Scientist: We start with a nanobody against an orphan protein from Pseudoalteromonadaceae.

The target sequence is: MSDIQFLNVDLEIESKQDIAQLVSDLGKSAMVLHYDKDETRQLARIEANIDVTSPDSAINHLCELIESCSRNALKQWLTCTKRTFDIGFQSGRNPKCFNQALHADTLLRISAIGAGIEITLYPVE

The starting nanobody is: QVQLVESGGGVVQPGRSLRLSCAASGFGDVELNAGWYRQAPGKQRELVASIFYAGRTTNYADSVKGRFTISRDNSKNTMYLQMNSLKPEDTAVYYCATLAISGDQLEYYWGQGTQVTVSS

Numbering runs sequentially along each chain, without an antibody scheme. How does the binder sit?

Colleague: All structures and binding effects here are computed predictions, not experimental measurements. The nanobody covers a mostly helical patch. In CDR1, D29 forms salt bridges with target R71 and K75, while V30, L32 and N33 rest against target K75, I113 and A112, respectively. In CDR2, F52 nestles among target L78, R83, I113 and G114, and N59 hydrogen-bonds to target S111. In CDR3, L99 meets target A112, I101 meets target R71 and L74, and L106 meets target E67. Framework L47 touches target L108.

Scientist: What does N33→F do in the binder's CDR1?

Colleague: Predicted binding is far weaker. Asparagine lies against target A112, whereas the phenylalanine mutant cannot be placed reliably. The ring may need more room than this spot offers.

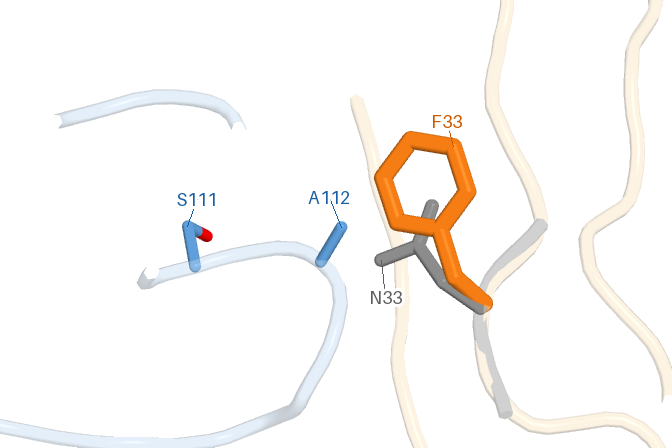
N33→F overlaid on the earlier pose near target S111 and A112, with the old side chain gray, the new one orange and target residues blue. These views use one predicted model apiece and draw its polar contacts as dashes; the text follows the consensus of the predictions, so the two can differ.

Scientist: And N33→L?

Colleague: It also ranks far lower, so the starting design remains the current lead. The fit against target A112 again gives way to an uncertain pose. Leucine is close to asparagine in size, so shape or polarity probably matters too.

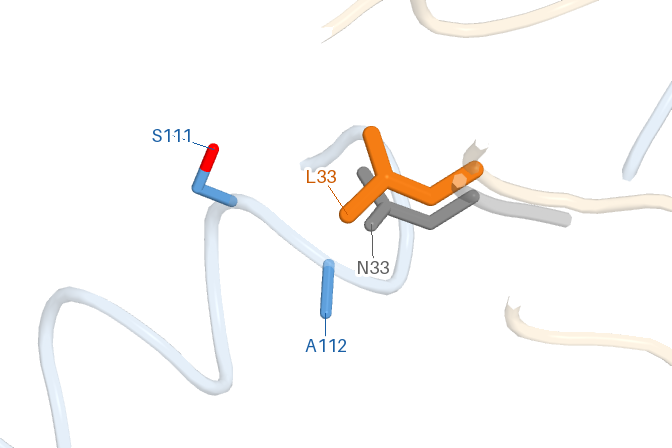
N33→L beside target S111 and A112.

Scientist: How about F52→M, in CDR2?

Colleague: That is predicted to be strongly deleterious. Phenylalanine spans target L78, R83, I113 and G114, but no dependable binding arrangement emerges with methionine. A flexible chain, although hydrophobic, seems a poor substitute for a flat ring.

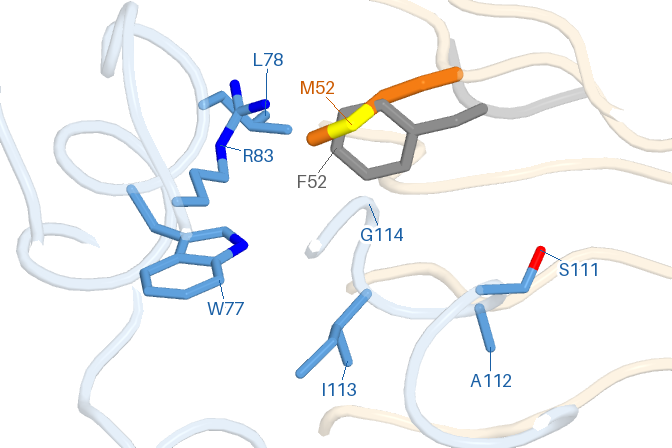
F52→M among target L78, R83, I113 and G114.

Scientist: What about Y53→V in CDR2 together with I101→V in CDR3?

Colleague: This mutant ranks higher and becomes the current lead. Neither residue at position 53 touches the target consistently here, and V101 only grazes target R71 and L74, where isoleucine sits snugly. Binder L32 gains contact with target L78 and binder L106 with target L74, while binder L47 leaves target L108. Smaller side chains may let the loops settle differently, but neither edit can be credited alone.

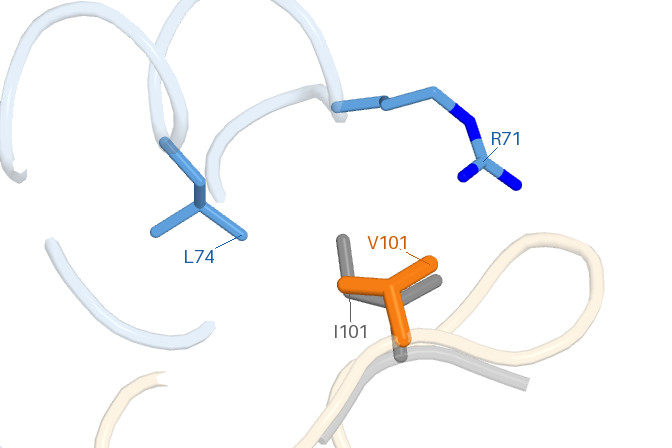
I101→V near target R71 and L74.

Scientist: On that background, what does F52→Y do?

Colleague: Predicted binding is much weaker. Tyrosine keeps the contacts with target R83, I113 and G114 and adds a hydrogen bond to the I113 backbone, but loses target L78. Accommodating the hydroxyl may shift the ring, costing more than the bond returns.

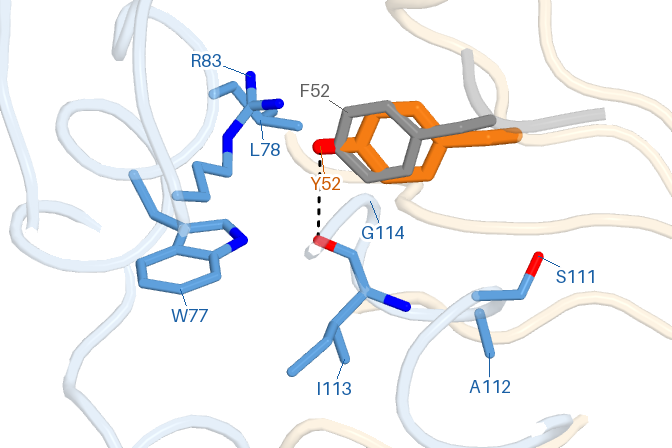
F52→Y among target L78, R83, I113 and G114.

Scientist: And R56→G, also in CDR2?

Colleague: It is predicted to be beneficial and joins the current lead. Neither residue has a lasting contact with the target, so contacts don't explain the gain. Glycine might ease the loop's conformation, or removing a positive charge might help near this basic patch.

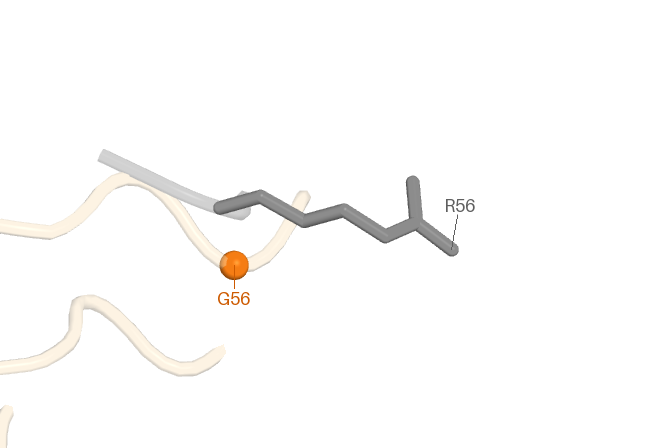
R56→G, with no target residue close enough to be drawn.

Scientist: What happens with D104→T, in CDR3?

Colleague: It ranks about the same and isn't kept. Aspartate brushes target R71, and threonine makes no regular contact, while binder D29 gains packing against that arginine. The charge at 104 appears dispensable.

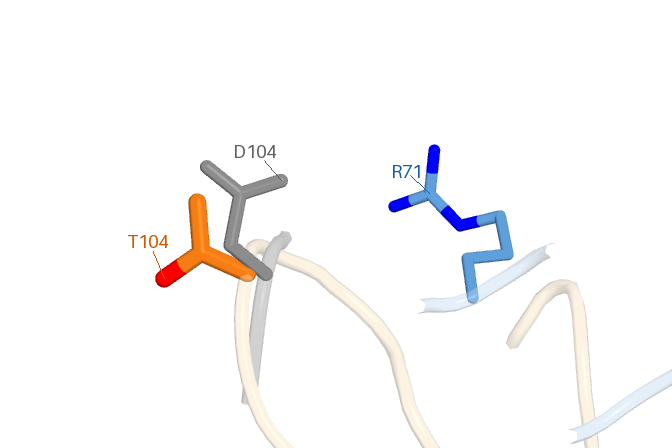
D104→T near target R71.

Scientist: How does V30→W, in CDR1, fare?

Colleague: It ranks far lower. Valine tucks against target K75, but tryptophan leaves the binder's placement unresolved. Its bulk probably crowds the target helix.

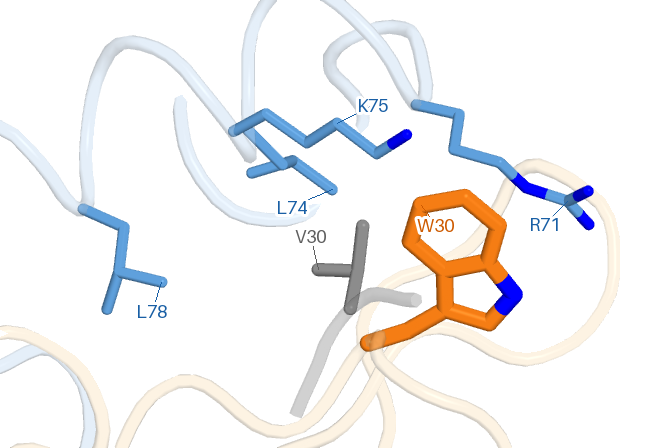
V30→W beside target R71, L74, K75 and L78.

Scientist: What about F52→P?

Colleague: The edit is predicted to be strongly deleterious. Phenylalanine's broad packing shrinks to glancing contact with target S111 and G114. Binder A54 also loses target L78, although binder N59 gains a hydrogen bond to target S111. Proline likely leaves the ring's space unfilled and may distort CDR2.

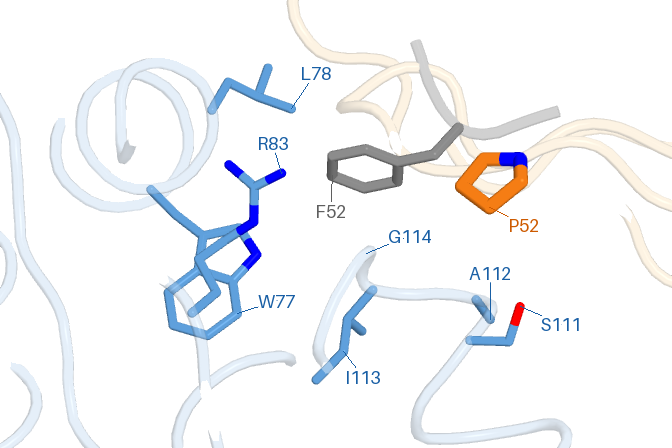
F52→P among target L78, R83, S111, I113 and G114.

Scientist: And L32→F, in CDR1?

Colleague: Predicted binding is weaker. Leucine touches target L78 and I113; phenylalanine keeps those and also reaches target L74 and W77. The wider contact doesn't explain the drop, though the ring might fit only with strain.

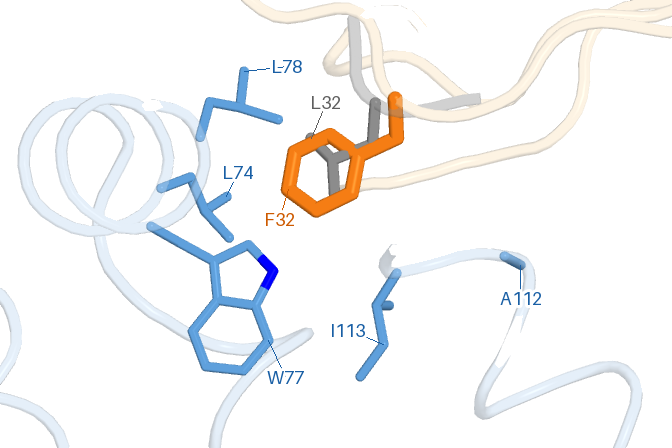
L32→F near target L74, W77, L78 and I113.

Scientist: What does G103→D do in CDR3?

Colleague: It is predicted to be neutral, so glycine stays. The glycine backbone hydrogen-bonds to target R71, while aspartate has no persistent contact. Binder D104 picks up a salt bridge with that arginine, which may offset the loss.

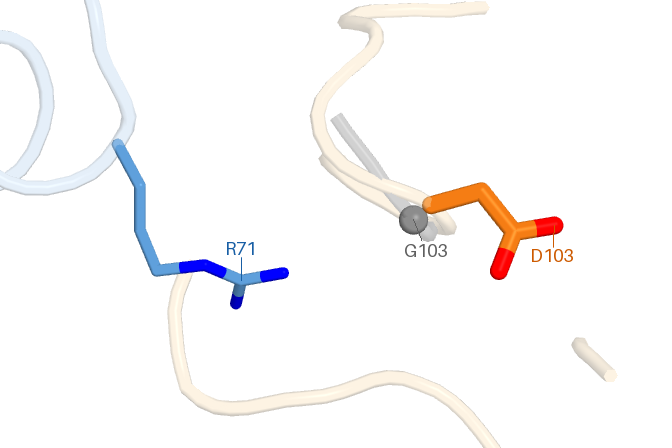
G103→D near target R71.

Scientist: How about L99→D, in the same loop?

Colleague: Predicted binding is far weaker. Leucine covers target A112, and the aspartate mutant has no trustworthy pose. Burying a charge against alanine's methyl group is probably costly, because it sheds water without gaining a partner.

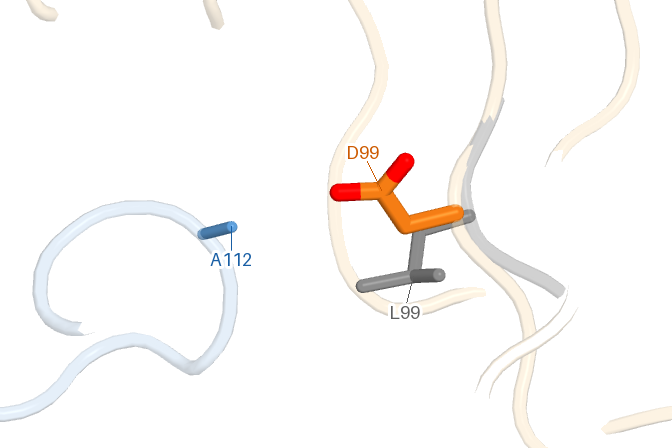
L99→D overlaid on the earlier pose beside target A112.

Scientist: And D104→E?

Colleague: The ranking is essentially unchanged, and the current lead stands. Aspartate's faint contact with target R71 disappears despite glutamate's longer reach, and binder L99 loses its contact with target A112. As with threonine, position 104 seems to matter little.

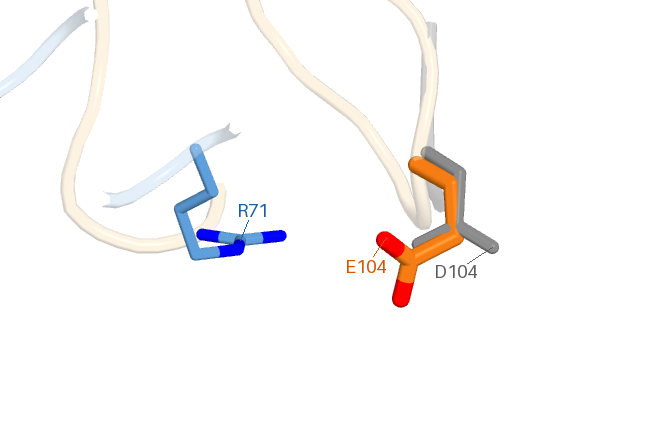
D104→E near target R71.

Scientist: What about G28→D in CDR1 combined with L106→K in CDR3?

Colleague: The pair ranks far lower. Beforehand, G28 skims target R71 and L106 lies against target E67 and L74; afterwards, the docking is uncertain. The new charges look complementary to target R71 and E67, but losing leucine's hydrophobic packing may outweigh that. Either edit could be responsible.

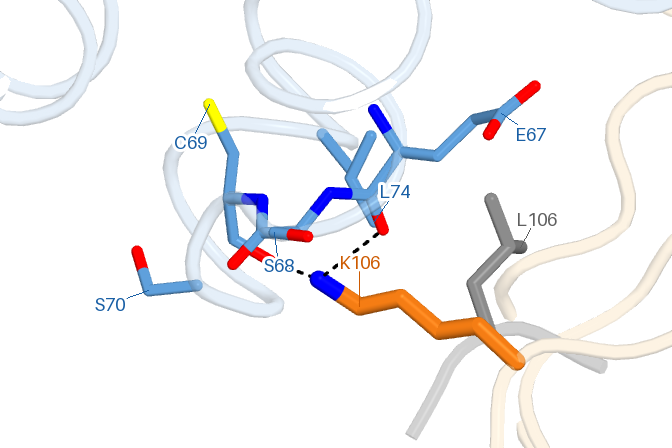
L106→K near target E67, S68, C69, S70 and L74.

Scientist: What does G28→W do?

Colleague: Predicted binding is stronger, and this mutant becomes the current lead. Glycine's marginal contact with target R71 goes, and tryptophan has no stable contact of its own. However, binder V30 gains packing against target R71, and binder N59 gains a hydrogen bond to target S111. The benefit may be indirect, through the way CDR1 sits.

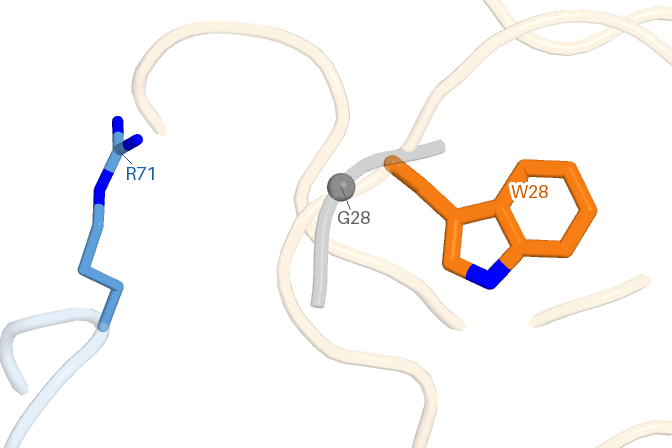
G28→W near target R71.

Scientist: And N33→S?

Colleague: It is predicted to be neutral, so asparagine stays. Serine retains the contact with target A112 and hydrogen-bonds to its backbone, while binder N59 loses its bond to target S111. Taken with phenylalanine and leucine, this suggests the position suits small, polar side chains.

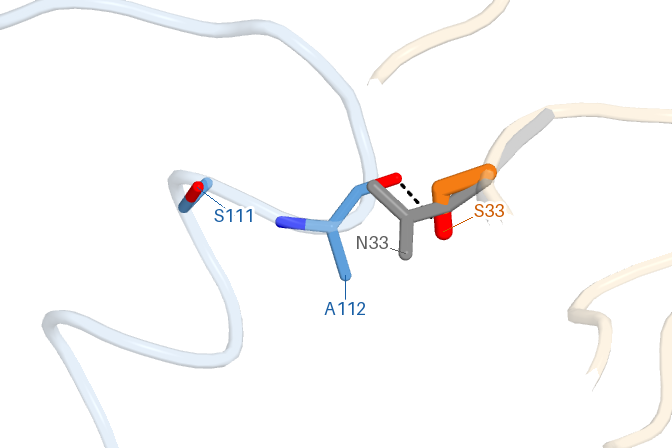
N33→S beside target S111 and A112.

Scientist: Which design ranks highest overall?

Colleague: The one carrying G28→W, Y53→V, R56→G and I101→V. It ranks far higher than the start, and its interface is predicted with confidence.

Its sequence is: QVQLVESGGGVVQPGRSLRLSCAASGFWDVELNAGWYRQAPGKQRELVASIFVAGGTTNYADSVKGRFTISRDNSKNTMYLQMNSLKPEDTAVYYCATLAVSGDQLEYYWGQGTQVTVSS

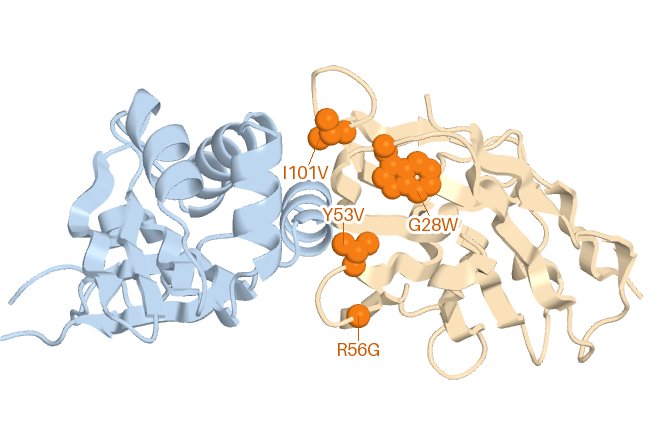
The whole final complex, with the target pale blue, the binder pale orange and side chains that differ from the start as orange spheres.

Scientist: So what does this target want from a binder?

Colleague: The predictions favor closely fitted hydrophobic packing supported by polar contacts. Binder position 52 wants phenylalanine against target L78, R83, I113 and G114, with binder V53 and A54 also meeting L78. In CDR1, they favor compact valine at 30 against target R71, L74 and K75, leucine at 32 against target I113, and asparagine or serine at 33 against target A112.

Around these, target R71 takes a salt bridge from binder D29 and a hydrogen bond from the binder's G103 backbone. Binder N59 bonds to target S111, and binder L47 and L106 rest on target L108 and E67, respectively. Away from steady contact, the predictions favor tryptophan at 28 and glycine at 56, and tolerate changes at 104. The valines at 53 and 101 are supported only as a pair.

They disfavor larger aromatics at 30 and 32, leucine or phenylalanine at 33, aspartate at 99, and aspartate at 28 combined with lysine at 106. At 52, even a change as small as tyrosine's hydroxyl is predicted to weaken binding sharply.